# Side-chain replacements in a minibinder against maltose acetyltransferase

Target, maltose acetyltransferase from Alteromonadaceae: MTPLPFSDRSLPTLRAALPRCDEKGPYIDVINKADAPAKSKKQAMKALFTCHGPCWIEPVFCLSGNASVELGRFVFLNHNVTLIAEQNIRLGEGVFVGPGTIISTVPLDTGEVHPPVNMNNAPVTIGDNVWIGANAVIQPGVTIGDQAIVGAGAVVFDDVPANTTVAGSPATIRKK

Starting 68-residue binder: RSVFEEVKEQLKKGELTIESVIEILKEVAENEKDEKIISLINNAINFIEPTRDKDLAIDSLEDMIKRQ

Computed backbone of the complex, before any changes:
């Protein structure tokens, strides 16, 4: 096997320029432990988030950024959900997030950012009783209204009105 | 003693299954007039159904008792 050239300096620079999962902290380790008792996960979630009642997070959960994450009661995050909280994230009561979904306050576009193109971090707010399908992406600055549905695989760039279903990439309102 | 408190105690004792708790909560919601309480019960049901964890169901019932 031919050794690959390694440049440790370029790897840290690349990681600093792109959002990544925050894998540090014993509380995330507790959430991701397969046999963790519900009480231990509850305590870990209270240390990581503002929780307004019972919530549940399936492994493998990824959290990065140091901004506030607020969860309403009866929030359920399915397997492999990623929160990128460089700005605040708020989930209302009864929100369900499907497996593999990313909610990001950092733009996930890998395109080049130039000074004339302002790629700003912005908070994400998700209302009550929203259902987000599997493998969706919620981009920065999006507000999702109460009782909205985000289809599986949707990439949401714009606000979603209450009682509205969106799907696709880019996500658009579904008629019917 | 509220229905939620009785259901919680029976679940703790192993006298109810989680599926029975869900069925009871659905019936309570159907007979309830207060839309805020109906929403609370339905959100709890939607949380309990996929998790099916006894401790989470007990926590959910405790939260409902405190909120009514």
């Amino acid at each position: 096997m031919t050794p690959l050239p390694f440049s440790d300096r370029s790897l840290p620079t690349l990681r600093a320029a792109l959002p990544r999962c925050d894998e540090k902290g014993p509380y995330i380790d507790v959430i991701n432990k397969a046999d963790a008792p519900a009480k231990s996960k509850k305590q870990a979630m209270k240390a990581l988030f503002t929780c307004h009642g019972p919530c549940w997070i399936e492994p493998v959960f990824c959290l990065s950024g140091n901004a506030s994450v607020e969860l309403g009661r009866f929030v359920f995050l399915n397997h492999n959900v990623t929160l990128i909280a460089e700005q605040n994230i708020r989930l209302g009561e009864g929100v369900f997030v499907g497996p593999g979904t990313i909610i990001s306050t950092v733009p996930l576009d890998t395109g080049e950012v130039h000074p004339p193109v302002n790629m700003n971090n912005a908070p994400v707010t998700i209302g009550d009783n929203v259902w987000i399908g599997a493998n969706a992406v919620i981009q920065p600055g999006v507000t999702i209204g109460d009782q909205a549905i985000v289809g599986a695989g949707a990439v949401v760039f714009d606000d979603v009105p209450a009682n509205t279903t969106v799907a696709g990439s880019p996500a658009t309102i579904r008629k019917k | 003693r509220s229905v939620f408190e009785e259901v919680k105690e029976q679940l703790k004792k192993g006298e109810l299954t989680i599926e029975s708790v869900i069925e009871i909560l659905k019936e309570v919601a159907e007979n309830e007039k207060d839309e805020k309480i109906i929403s609370l019960i339905n959100n709890a049901i939607n949380f309990i159904e996929p998790t099916r964890d006894k401790d989470l169901a007990i926590d959910s019932l405790e939260d409902m008792i405190k909120r009514q």

The site centered on target P54, W56, F74, F76 and F96, a largely aromatic surface of strands and loops bordered by K42, R73, E93 and N129. The binder met it with helices 3 and 4. All structures and binding effects described here were computed, and none was measured.

Each trial was compared with the parent sequence, the best design up to that point. Replacements always refer to the binder.

## Trial 1

S60I scored far below the parent sequence. S60, in helix 4, had only grazed target P54 and F74, and the variant had no reliable docking arrangement. A branched side chain may have been too bulky for this gap.

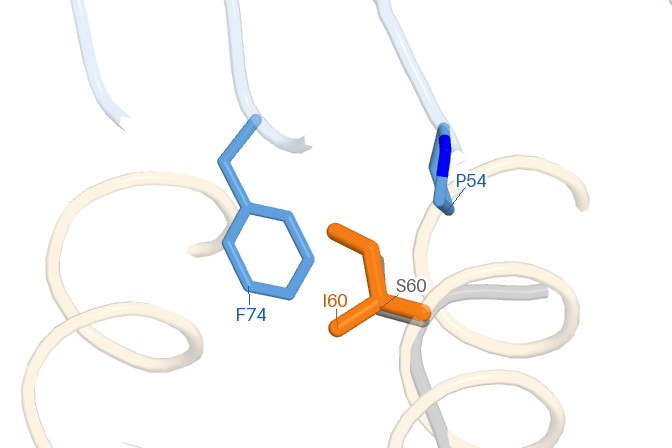
S60I near target P54 and F74, with the old side chain gray, the new one orange and target residues blue. Each close-up shows one of several predicted models, with close polar atoms joined by dashes; the text follows the consensus of the predictions, so the two can differ.

## Trial 2

F47D was predicted to be strongly deleterious. From helix 3, F47 had packed against target P54, C55, W56, F74 and V75. With aspartate the binder could not be placed confidently, probably because a short, charged group suited this hydrophobic patch poorly.

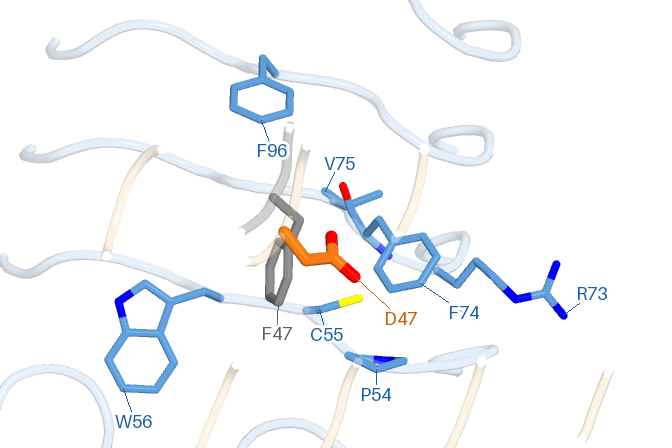
F47D overlaid on the earlier pose, among target P54, W56, F74 and V75.

## Trial 3

L40P, N46S, L56F and D63R together came out far behind in the prediction, with no dependable pose. Proline could have disturbed helix 3, while D63R turned a salt bridge with target R73 into a potential repulsion. Binder N46 and L56 had packed on target F96 and W56, respectively, so any of the replacements could have contributed.

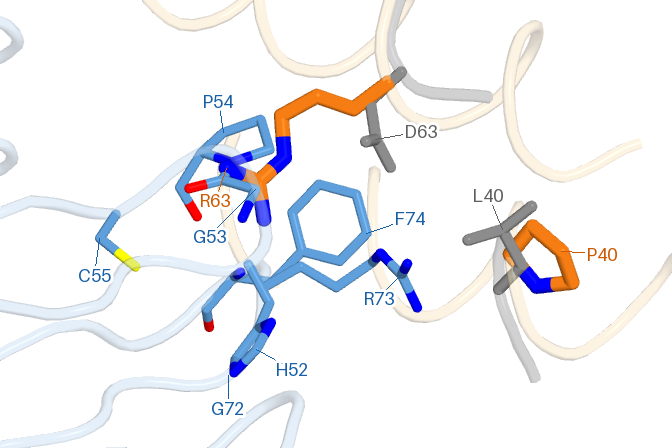
D63R and L40P overlaid on the earlier pose, near target P54, R73 and F74.

## Trial 4

R67K was predicted to be neutral. At the end of helix 4, lysine lost arginine's hydrogen bond to the backbone of target H52 but still lay against target R73, one positive charge beside another. The hydrogen bond apparently mattered little.

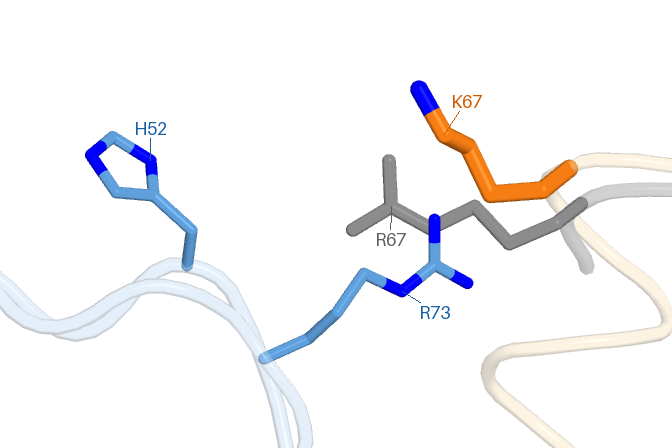
R67K beside target H52 and R73.

## Trial 5

The combination A44I, D53E, D55F and S60L was expected to reduce affinity sharply, and its placement was uncertain. Binder A44 had packed on target F74 and S60 had sat close by, so enlarging both may have crowded that ring. Binder D53 and D55 had only brushed target A38. No individual effect could be separated.

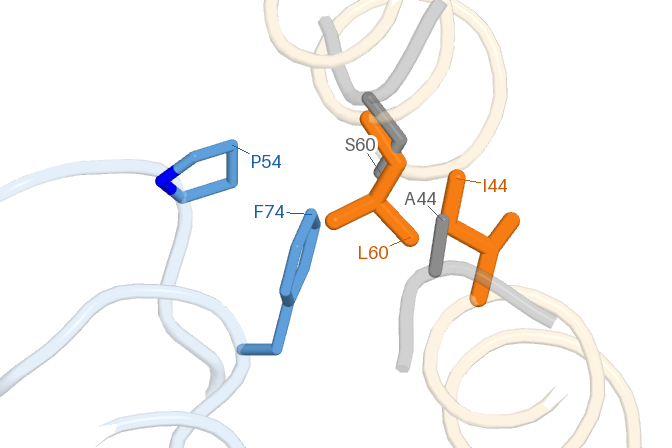
S60L and A44I near target P54 and F74.

## Trial 6

M64L with R67H scored above the parent sequence, and both were carried forward. Neither residue at binder position 64 made steady target contact. H67 gave up the hydrogen bond to target H52 but still packed on R73, plausibly with less repulsion because histidine is mostly uncharged. Binder P50 also gained contact with target F76, and binder D63 with target F74.

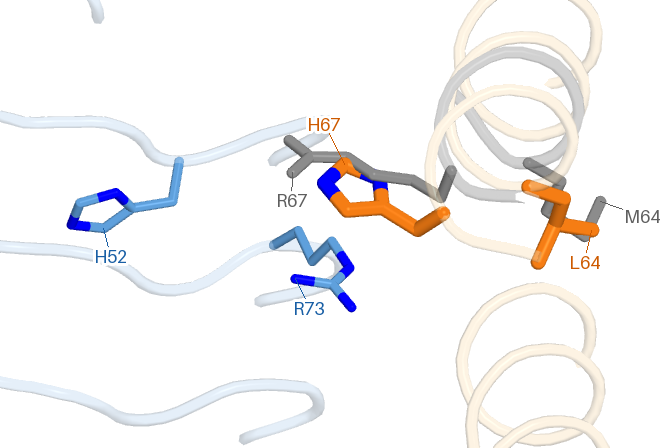
R67H and M64L, with target H52 and R73.

## Trial 7

D53E and L56I came out behind in the prediction. In helix 4, I56 still packed on target W56 but lost leucine's contact with target A38. The binder's loop residue 53 shifted from skimming A38 to skimming W56, and binder D59 gained contact with target P54. These small changes did not clearly explain the result.

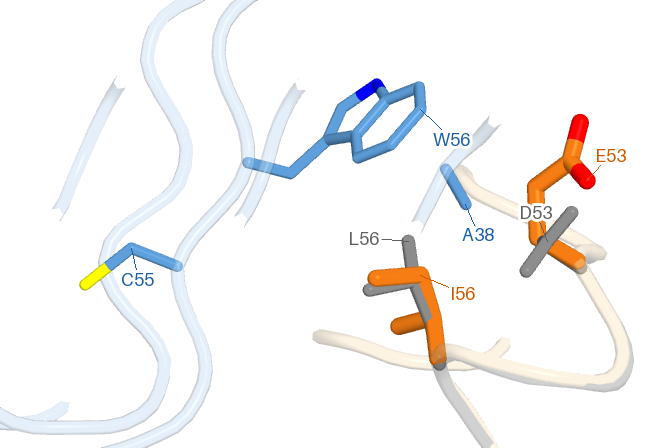
L56I and D53E near target A38, C55 and W56.

## Trial 8

Pairing L40R with D63N was predicted to be highly deleterious, leaving no convincing pose. Binder L40 had lain near target R73, and D63 had formed a salt bridge with it. Adding a positive charge while removing a negative one probably made this region less hospitable to the target's arginine.

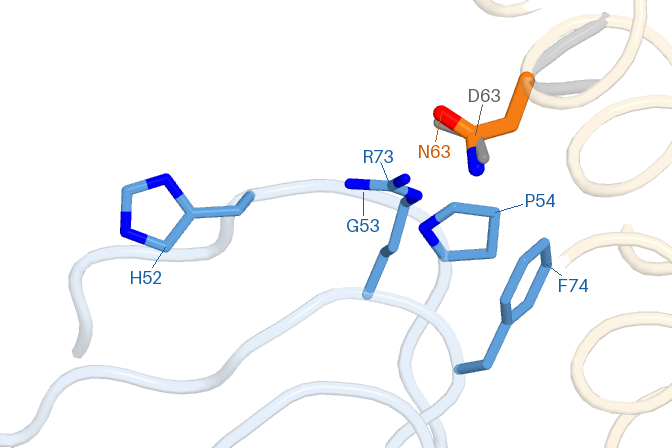
D63N overlaid on the earlier pose, near target P54, R73 and F74.

## Trial 9

L40V, N43D, A44G and D59S scored far below the parent sequence and gave no trustworthy complex. Binder N43 had hydrogen-bonded to target E93 and N129, and aspartate risked repelling E93. G44 removed the methyl group that met target F74, while S59 could not keep the salt bridge to target K42. Which change mattered most remained unknown.

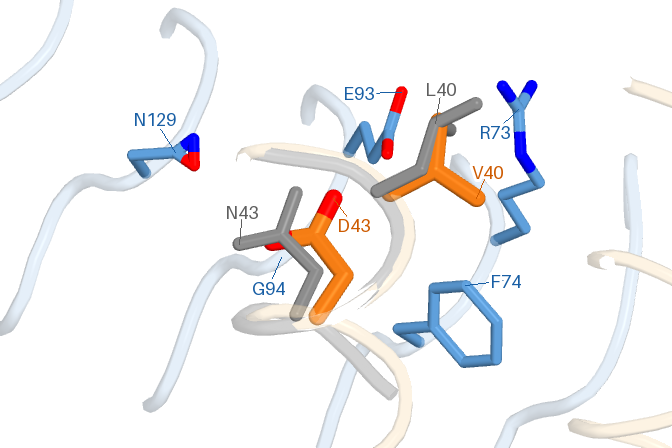
N43D and L40V overlaid on the earlier pose, near target R73, F74, E93 and N129.

## Trial 10

A large drop in affinity was expected for N43K, F47E, T51W and D55W, which could not be docked with confidence. As in trial 2, an acid replaced the central F47, and that alone might have sufficed. Binder N43 also lost its amide, and bulky tryptophans replaced T51, which had packed on target W56 and F76, and the peripheral D55.

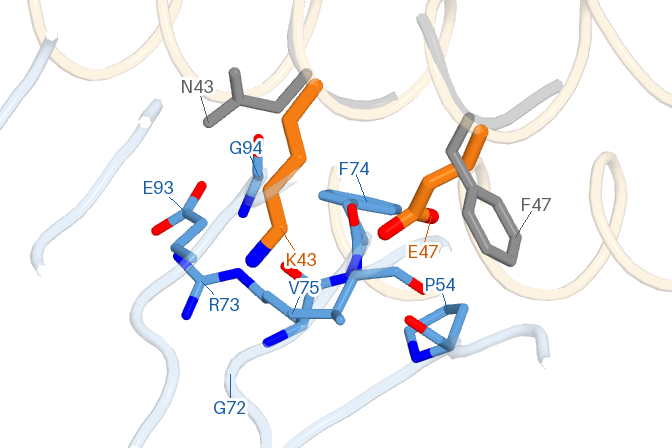
F47E and N43K overlaid on the earlier pose, near target P54, F74, V75 and E93.

## Trial 11

F47V, D59Y, S60V and D63E came out behind in the prediction. The binder adopted a different pose, with V47 on target F76 and F96 and V60 on F96. Binder Y59 packed on target F74, E93, G94 and F96 and hydrogen-bonded to E93 and N129, while binder E63 reached N129 and W131. These contacts apparently did not compensate for the lost phenylalanine packing and the salt bridges to target K42 and R73.

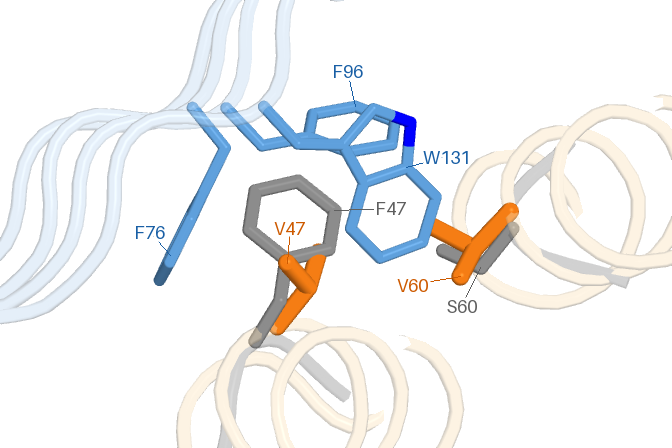
F47V and S60V near target F76, F96 and W131, with the old binder overlaid on the new pose.

## Trial 12

L40E was expected to enhance affinity and joined the parent sequence. Leucine had made only glancing contact with target R73, F74 and E93, whereas glutamate formed a salt bridge with R73. That pairing seemingly outweighed both the nearby like charge of E93 and the loss of binder N43's hydrogen bond to it.

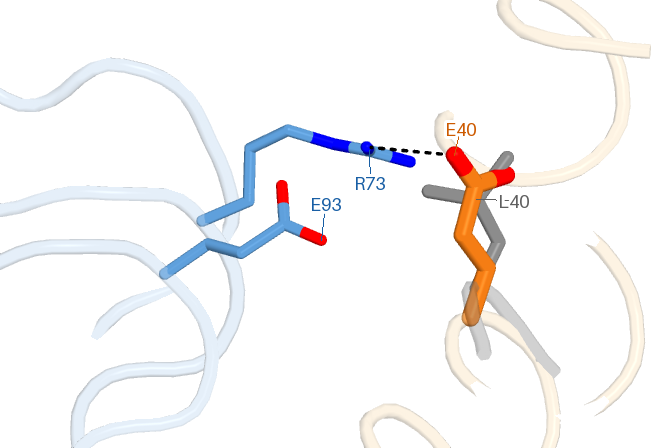
L40E near target R73 and E93.

## Trial 13

A44L scored below the parent sequence. Although larger, leucine hardly met target F74, on which alanine had packed. Contacts also disappeared between binder N43 and target G94, binder P50 and target F96, and binder D63 and target F74. The extra bulk probably kept the helices from seating closely.

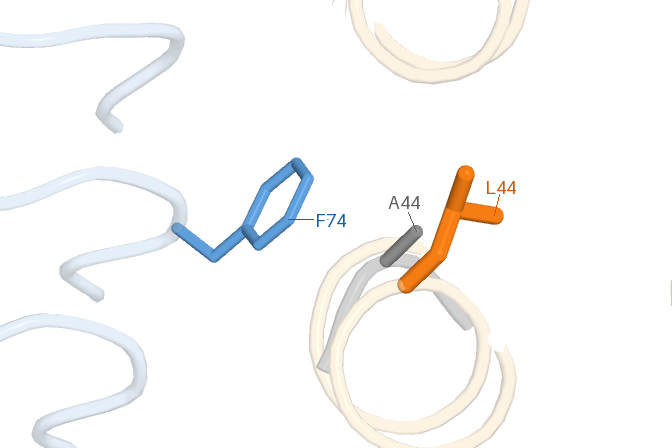
A44L beside target F74.

## Trial 14

The reversion H67R was predicted to be deleterious. In this parent sequence, H67 had both packed on and hydrogen-bonded to target R73. Arginine recovered the bond to the target H52 backbone but again placed a positive charge near R73. This single replacement suggested that histidine had contributed to the gain in trial 6.

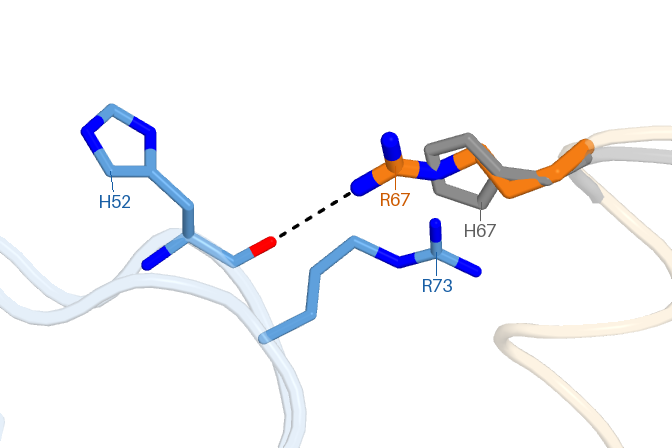
H67R beside target H52 and R73.

## Trial 15

I18V, S39Q, N43A and D55E came out ahead in the prediction, and all were retained. Binder A43 kept the packing on target F74 but lost asparagine's contact with G94 and hydrogen bond to N129. Binder Q39 lightly touched target N129 and Q147, E55 grazed target K42, and V18 stayed off the interface.

Elsewhere, binder F47 gained target F76, while binder N46 left target F96. A smaller residue 43 may have let helix 3 settle better, but no replacement was tested alone.

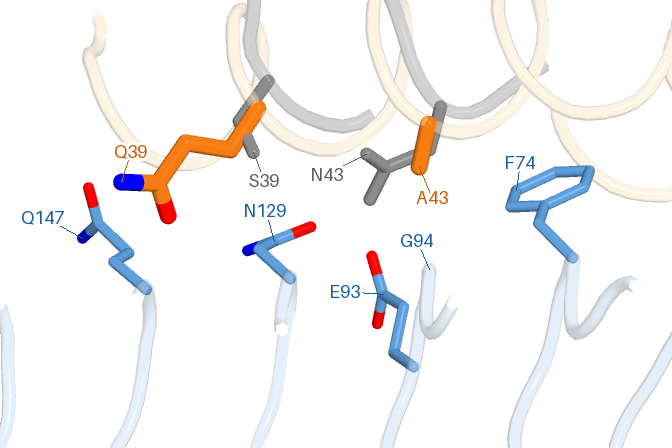
N43A and S39Q near target F74, G94, N129 and Q147.

## Trial 16

E40Y, A44N, E55D and D63W scored far below the parent sequence, with no well-defined pose. Both acidic partners of target R73 became aromatic, and a larger polar residue replaced the alanine against target F74. Either could explain the result more readily than shortening the peripheral binder E55.

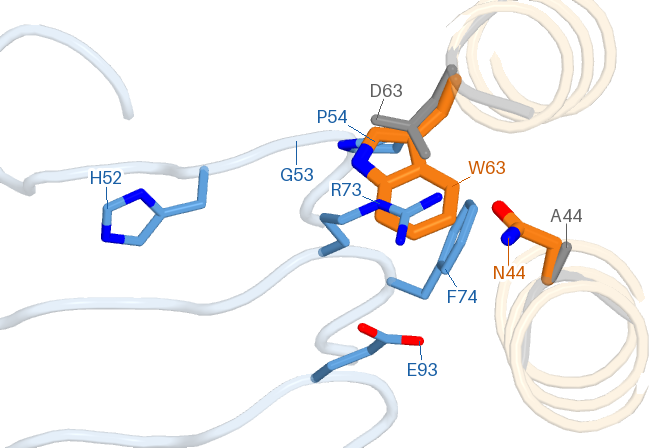
D63W and A44N overlaid on the earlier pose, near target P54, R73 and F74.

## The final design and what the target favors

The best design came from trial 15 and carried I18V, S39Q, L40E, N43A, D55E, M64L and R67H. It scored far above the starting binder, with a confidently predicted interface.

Final sequence: RSVFEEVKEQLKKGELTVESVIEILKEVAENEKDEKIIQEINAAINFIEPTRDKELAIDSLEDLIKHQ

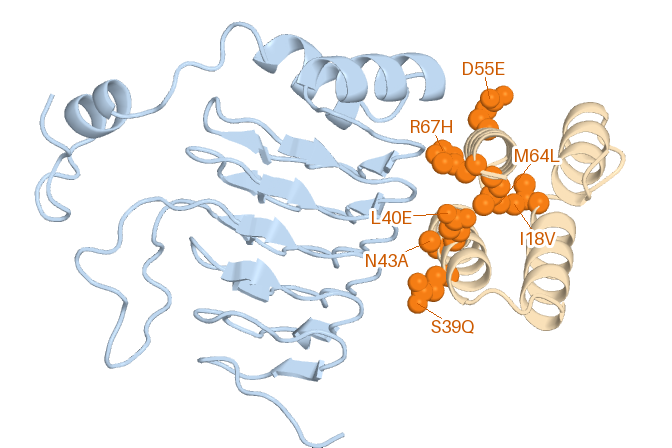
The final complex, with the target pale blue, the binder pale orange and side chains differing from the start as orange spheres.

The predictions favored a large aromatic anchor at binder position 47, where phenylalanine spanned target P54 to W56 and F74 to F76. Binder P50, T51 and L56 extended the packing over target F96, F76 and W56. Around target F74, the preferred design had small side chains, A43, A44 and S60, with binder L64 also reaching the ring in the final model.

At the rim, the predictions favored complementary charge: binder E40 and D63 paired with target R73, and binder D59 with target K42. Beside R73, a largely neutral histidine at binder position 67 was preferred to arginine.

The clearest things to avoid were an acid at binder position 47, added bulk at 44 or 60, and positive charge near target R73. Variants lacking D59 or D63 also fared poorly in the predictions, although those residues were only ever replaced alongside others.